# Shaping a minibinder against PemK

The target is PemK, a growth inhibitor from Alphaproteobacteria. Its binding site spans strands, loops and a neighboring helix, mixing nonpolar patches with charged side chains, many of them basic.

Target sequence: MTLTPKVGLVVRYDFLWKDEALSGQEHGRKDRPCAIILATSENKDGSREVILCPITHTPPSKDQPAVEVPPKVAAHLGFDGEPCWIKTHQVNTLIWERGRIPFGISEARKGDWSFGMLPQQLTKRAFDQVRFYAQRRVLRNVNRDKDERGR

Starting binder, 93 residues in four helices: DEDFNSPEFAVYLAALLLSDSPEQFSEIFSLVFDLTKKGDKIRDKFAKDVFKIYNKASEKELKKELRKAYEKYAKEGIKKFGKEFEKEYKKIQ

Folding the sequences together gives this model.
Amino acid sequence: MTLTPKVGLVVRYDFLWKDEALSGQEHGRKDRPCAIILATSENKDGSREVILCPITHTPPSKDQPAVEVPPKVAAHLGFDGEPCWIKTHQVNTLIWERGRIPFGISEARKGDWSFGMLPQQLTKRAFDQVRFYAQRRVLRNVNRDKDERGR
Amino acid sequence: DEDFNSPEFAVYLAALLLSDSPEQFSEIFSLVFDLTKKGDKIRDKFAKDVFKIYNKASEKELKKELRKAYEKYAKEGIKKFGKEFEKEYKKIQ
Repeated sequence: MTLTPKVGLVVRYDFLWKDEALSGQEHGRKDRPCAIILATSENKDGSREVILCPITHTPPSKDQPAVEVPPKVAAHLGFDGEPCWIKTHQVNTLIWERGRIPFGISEARKGDWSFGMLPQQLTKRAFDQVRFYAQRRVLRNVNRDKDERGR
Repeated sequence: DEDFNSPEFAVYLAALLLSDSPEQFSEIFSLVFDLTKKGDKIRDKFAKDVFKIYNKASEKELKKELRKAYEKYAKEGIKKFGKEFEKEYKKIQ
């Protein structure tokens, strides 16, 4: 049984913030829910490229807008009752090999590999906001390929 | 900062900024990824141009300049790899 990346899928992932990566960390401080905002079709070598955004309880600042997860969506995903946001100013990118679960992904819950799916409208808003940060040249990225392969 | 200068991130940036949807992103990414597998030198030139444009173009010119680079290197791919590559390129347009 395999987990297949899909746009809008929410997984528990070892997300690494850019400042953490620049300080030499290879792992995040904790695993957290992350939304797959982008996933390619299968490449000719069988892999897929994915872009992950973290979901946090930290409210956005005026300089860093984020996408609020509506309470009903958060409940569907099995989150606690606290407000949460998809942070779109930083991403992690990785190669997802066919038939494998990336090393940084862990079970969302015992027996469940994912938290579930975001609604398409919410995923589109997150995608548009990631594009906004890229257009402003302020999107930050951590490439996780070496952490997923080089060990 | 190797991630900021990697050819892989340049491909992500170009596909992201040239697309208007996740579906369009996937199509553009697949073509450029295929180009990078078939032509390492074309990939490296494309990546170098993408980062140059990303760092220097005005916000209003950014997408236009990236599209010019994409089309330039797609034409090089067509010349070097022939009709199968051209077929994939035209499917996206």

All structures and binding effects here are predicted by computation, not measured. Each mutant is built from and compared with the running best, initially the starting binder. Mutations are always in the binder and carry forward only where stated.

## L17D/S26Q/K37H/L62R

Problem: Leu17 and Leu62 rest against target Gln135, Ser26 hydrogen-bonds to target Ser41, and Lys37 grazes target Asp45. What happens when all four change?

Solution: A large predicted loss follows, with no reliable placement of the binder. Charging two interface leucines may be responsible, but no mutation is tested alone.

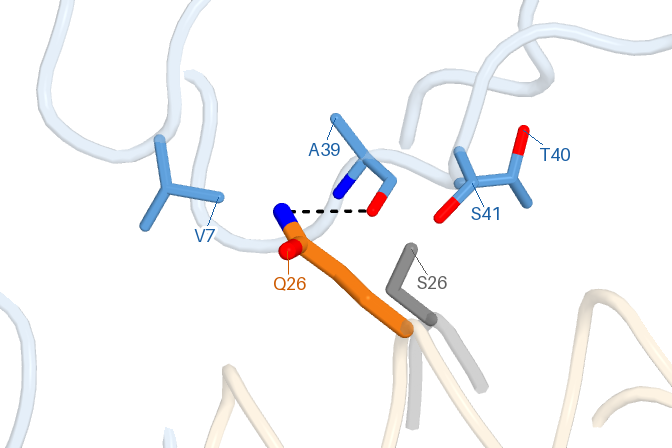
S26Q, with the old side chain gray, the new orange, and target Val7, Ala39, Thr40 and Ser41 blue. Each close-up shows one of several predicted models, with close polar atoms joined by dashes; only those that persist from model to model count as bonds in the text.

## L62E

Problem: Leu62 leans on target Gln135. How does glutamate compare?

Solution: Predicted binding is about the same. Glu62 forms a salt bridge with target Arg137, perhaps offsetting the lost packing.

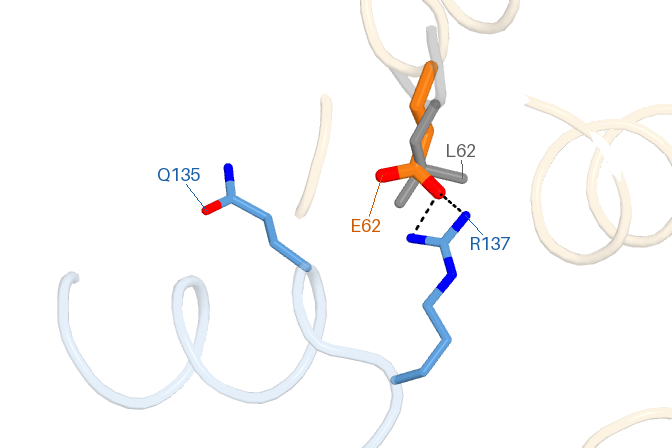
L62E beside target Gln135 and Arg137.

## F25L

Problem: Phe25 sits against target Leu38. Does its ring matter?

Solution: The prediction hardly moves. Leu25 touches target Leu38 and Phe127, suggesting that a smaller nonpolar side chain suffices.

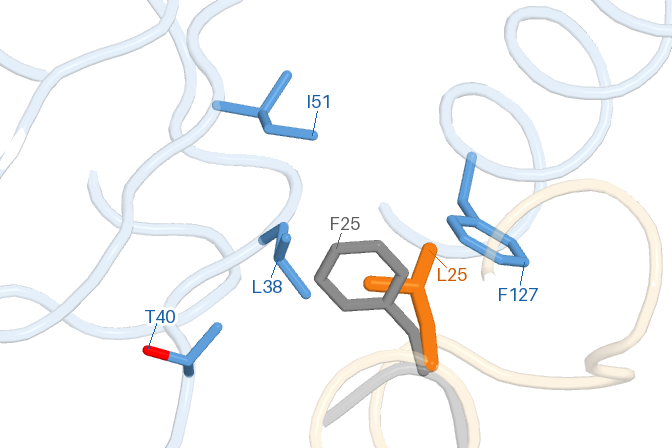
F25L with target Leu38, Thr40, Ile51 and Phe127.

## D3N/S21I/P22V/I53D

Problem: Pro22 nestles against target Val7 and Phe127, while Asp3, Ser21 and Ile53 only skim PemK. What does replacing them do?

Solution: The mutant is predicted to bind far worse, and its position on PemK becomes uncertain. Losing proline's rigidity may contribute, though the contacts cannot settle this.

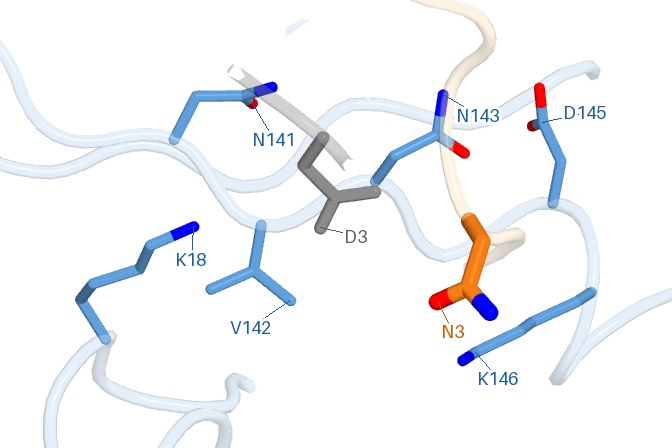
D3N overlaid on the earlier pose, near target Lys18, Asn141, Val142 and Asn143.

## D3Y

Problem: Asp3 brushes target Lys18 and Asn141 through Asn143. What does tyrosine do here?

Solution: Predicted binding stays roughly level. Tyr3 meets target Ala21 and Val142 and hydrogen-bonds with target Asn143 and Asp147. Binder Asp1 loses its salt bridge to target Lys18, possibly cancelling the benefit.

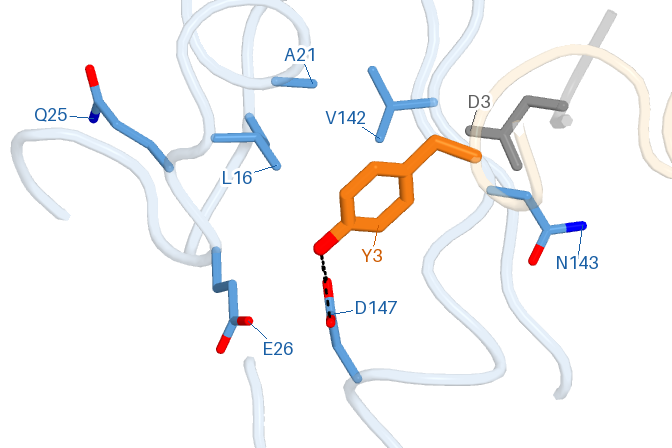
D3Y among target Ala21, Val142, Asn143 and Asp147.

## F4E

Problem: Phe4 has no lasting partner on PemK. What if it becomes an acid?

Solution: The predicted gain is large, and F4E enters the running best. Glu4 forms salt bridges with target Lys18 and Arg140 and hydrogen-bonds to the backbone of target Asn141. Its negative charge likely complements this basic patch.

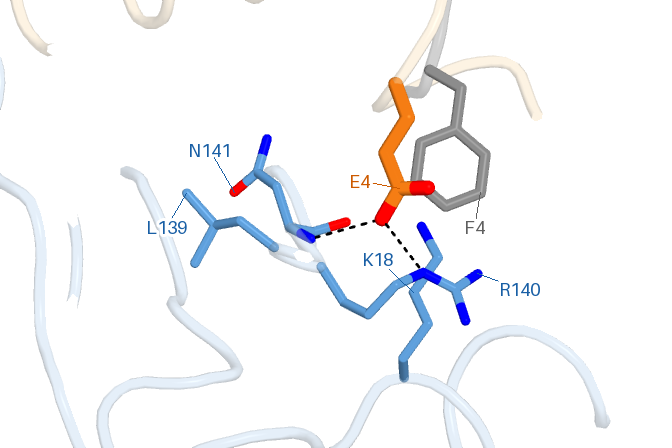
F4E with target Lys18, Arg140 and Asn141.

## N55Q

Problem: Asn55 lightly touches target Arg137. Does a longer amide change anything?

Solution: It is predicted to bind worse. Gln55 makes no persistent target contact, and so small a change leaves the loss unexplained.

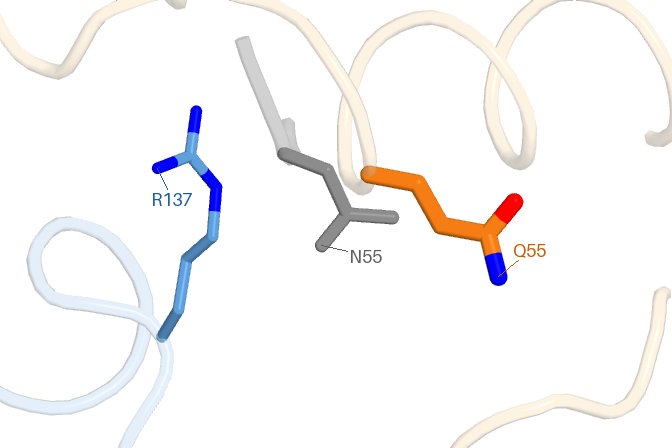
N55Q near target Arg137.

## F9L

Problem: Phe9 lies against target Asn141. How does leucine fare?

Solution: The mutation is predicted to destabilize the complex greatly. Leu9 scarcely reaches that asparagine, and binder Asp3 loses contacts with target Lys18, Val142 and Asn143. The ring may brace the binder's N-terminal segment.

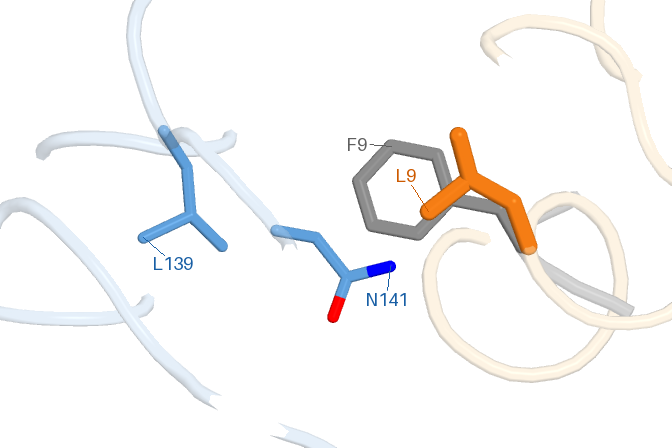
F9L beside target Leu139 and Asn141.

## L16F

Problem: Leu16 contacts target Phe127, Val130, Arg131 and Ala134. What does an aromatic ring do in this largely nonpolar patch?

Solution: The result is a predicted loss. Phe16 reaches target Ile37, Leu38, Ile51 and Leu139 but leaves Arg131 and Ala134. Its bulk may strain the fit despite the new neighbors.

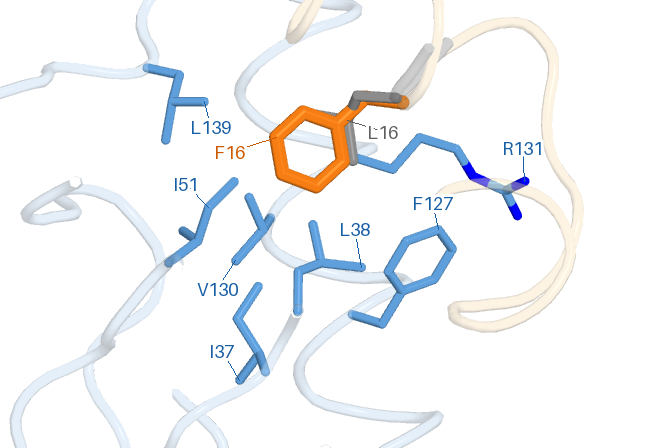
L16F among target Ile37, Leu38, Ile51, Phe127 and Val130.

## Y54W

Problem: Tyr54 lies along target Ala134 and Arg137, hydrogen-bonding with both. How does tryptophan compare?

Solution: It is predicted to bind worse. Trp54 keeps the hydrogen bonds but loses the packing against target Ala134, so the larger ring probably sits less snugly.

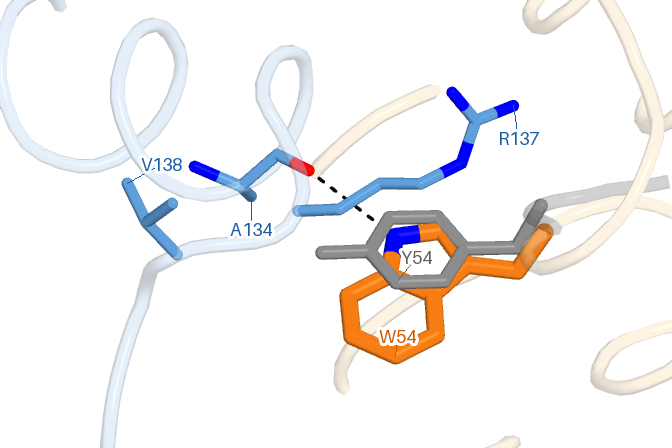
Y54W with target Ala134, Arg137 and Val138.

## L17Y

Problem: Leu17 covers target Ala134 and Gln135. What follows from tyrosine?

Solution: The predicted loss is large, although Tyr17 still touches both and hydrogen-bonds to their backbones. The contacts do not explain this; crowding or stripping water from the hydroxyl might.

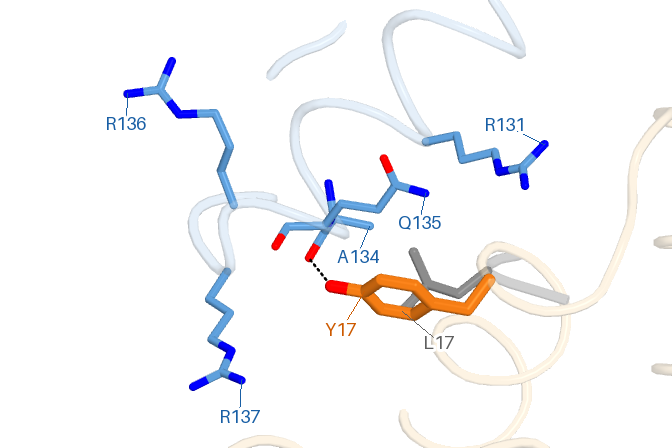
L17Y beside target Ala134 and Gln135.

## S26W

Problem: Ser26 touches target Thr40 and hydrogen-bonds with target Ser41. What happens with a large ring here?

Solution: The mutation is predicted to destabilize the complex. Trp26 presses against both residues without those hydrogen bonds, suggesting that this polar loop prefers a small partner.

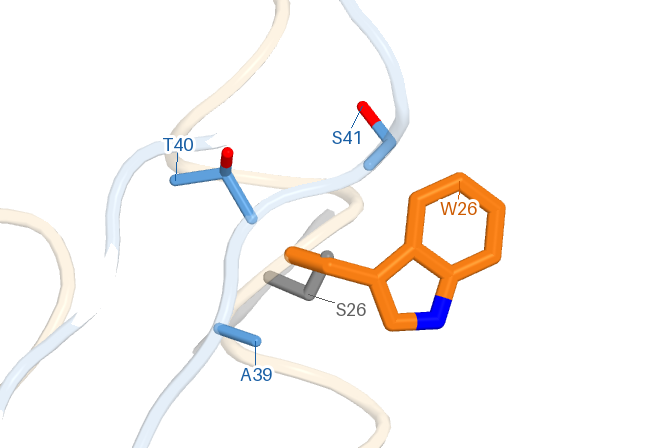
S26W near target Ala39, Thr40 and Ser41.

## F29A

Problem: Phe29 rests on target Thr40 and Glu49. What does trimming it to a methyl group do?

Solution: The mutant is predicted to bind far better, so F29A joins F4E in the running best. Ala29 only grazes target Thr40, while binder Ser30 gains a hydrogen bond to the backbone of target Ser41. The ring may have crowded a polar surface.

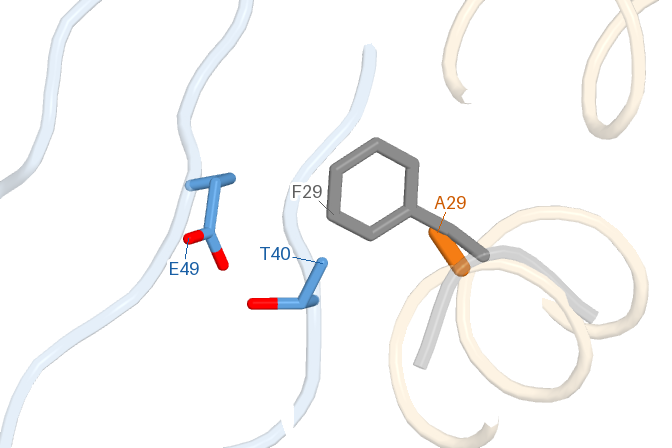
F29A with target Thr40 and Glu49.

## D1L/E4P/L16M/Y54F

Problem: Asp1 and Glu4 pair with target Lys18 and Arg140, Leu16 occupies the nonpolar patch, and Tyr54 hydrogen-bonds to target Ala134. How do these replacements add up?

Solution: They give a large predicted loss. Those salt bridges and that hydrogen bond vanish, while Met16 shifts toward target Leu139. Removing the acids is a plausible cause, though not an isolated one.

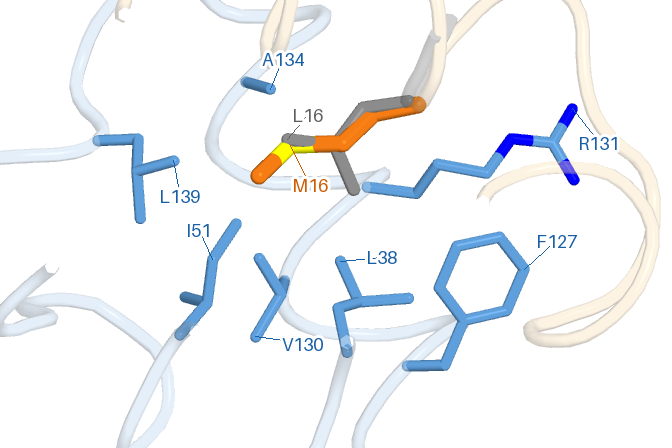
L16M among target Leu38, Phe127, Val130 and Leu139.

## E4L/P22A/E23P/I53A

Problem: Glu4 engages the basic patch and Pro22 meets target Phe127, while Glu23 and Ile53 skim target Gln120 and Arg137, respectively. What does this combination do?

Solution: It is predicted to bind far worse. Leu4 cannot form salt bridges, and Ala22 and Pro23 hold no lasting contact. Lost charge pairing again seems relevant, but any of the four could contribute.

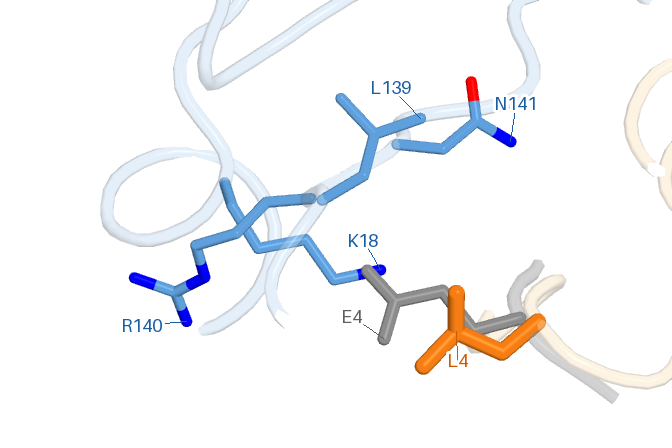
E4L near target Lys18, Leu139, Arg140 and Asn141.

## F9W/L16I/F25A/D44Q

Problem: Phe9 touches target Asn141, Leu16 and Phe25 share target Leu38, and Asp44 has no stable partner on PemK. What happens when they change together?

Solution: The set is predicted to stabilize the complex, and all four enter the running best. Trp9 spans target Val91, Leu139 and Asn141; Ile16 meets target Ile51, Phe127 and Arg131; Ala25 touches target Phe127. Redistributing bulk may improve the fit, but no single mutation can take credit.

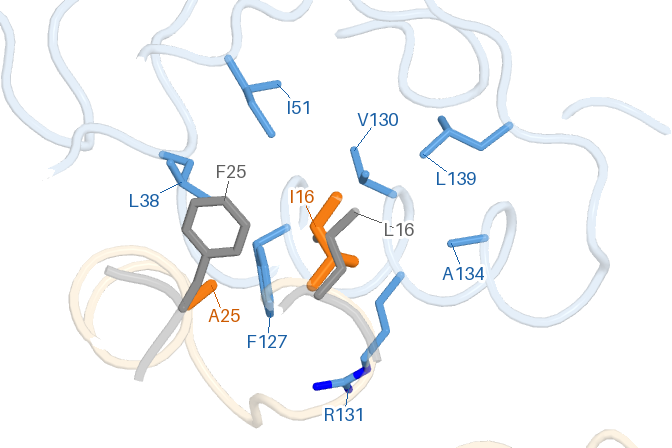
L16I/F25A with target Leu38, Ile51, Phe127 and Arg131.

## I16D/P22L/S26I/Y54Q

Problem: Ile16 and Pro22 contact target Phe127, while Ser26 and Tyr54 hydrogen-bond to target Ala39 and Ala134, respectively. What comes of replacing them?

Solution: A large predicted loss results, without a dependable bound arrangement. Burying aspartate in the nonpolar patch is probably costly, though the other mutations may share the blame.

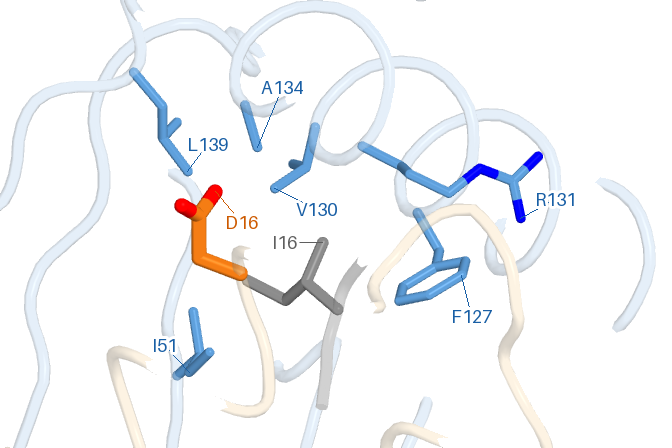
I16D overlaid on the earlier pose, near target Ile51, Phe127, Val130 and Arg131.

## What PemK wants from a binder

The overall best, F4E/F9W/L16I/F25A/F29A/D44Q, is predicted to bind far better than the start, with a confidently modelled interface.

Final sequence: DEDENSPEWAVYLAAILLSDSPEQASEIASLVFDLTKKGDKIRQKFAKDVFKIYNKASEKELKKELRKAYEKYAKEGIKKFGKEFEKEYKKIQ

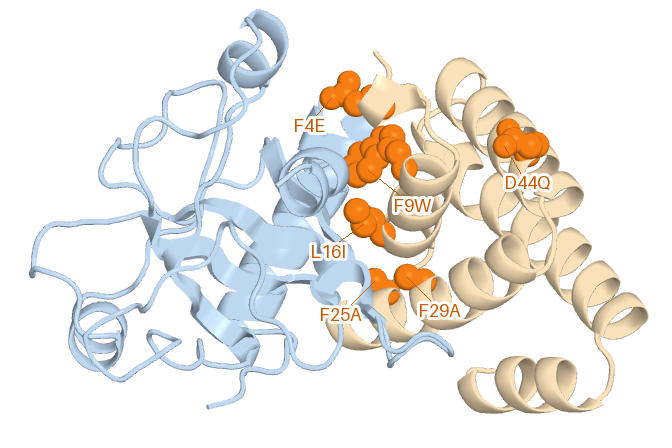
The final complex, with target pale blue, binder pale orange, and side chains that differ from the start as orange spheres.

The predictions favor an acidic binder N-terminus, especially Glu4, facing target Lys18 and Arg140, and an aromatic ring at binder position 9 beside target Asn141. Along the target helix bearing Phe127 and Ala134, they favor medium aliphatic side chains at binder positions 16 and 17 and tyrosine at 54. Near target Thr40 and Ser41, small residues are preferred: binder Ser26 and Ala29. Binder Tyr12, Asp20 and Pro22 also line the modelled interface, though none is tested alone.

The predictions disfavor bulky rings at binder positions 16, 17, 26 and 29, leucine at 9, tryptophan at 54 and glutamine at 55. Combined mutants also caution against acids at 16 or 17. On this surface, matching size and charge appears to matter more than adding contacts.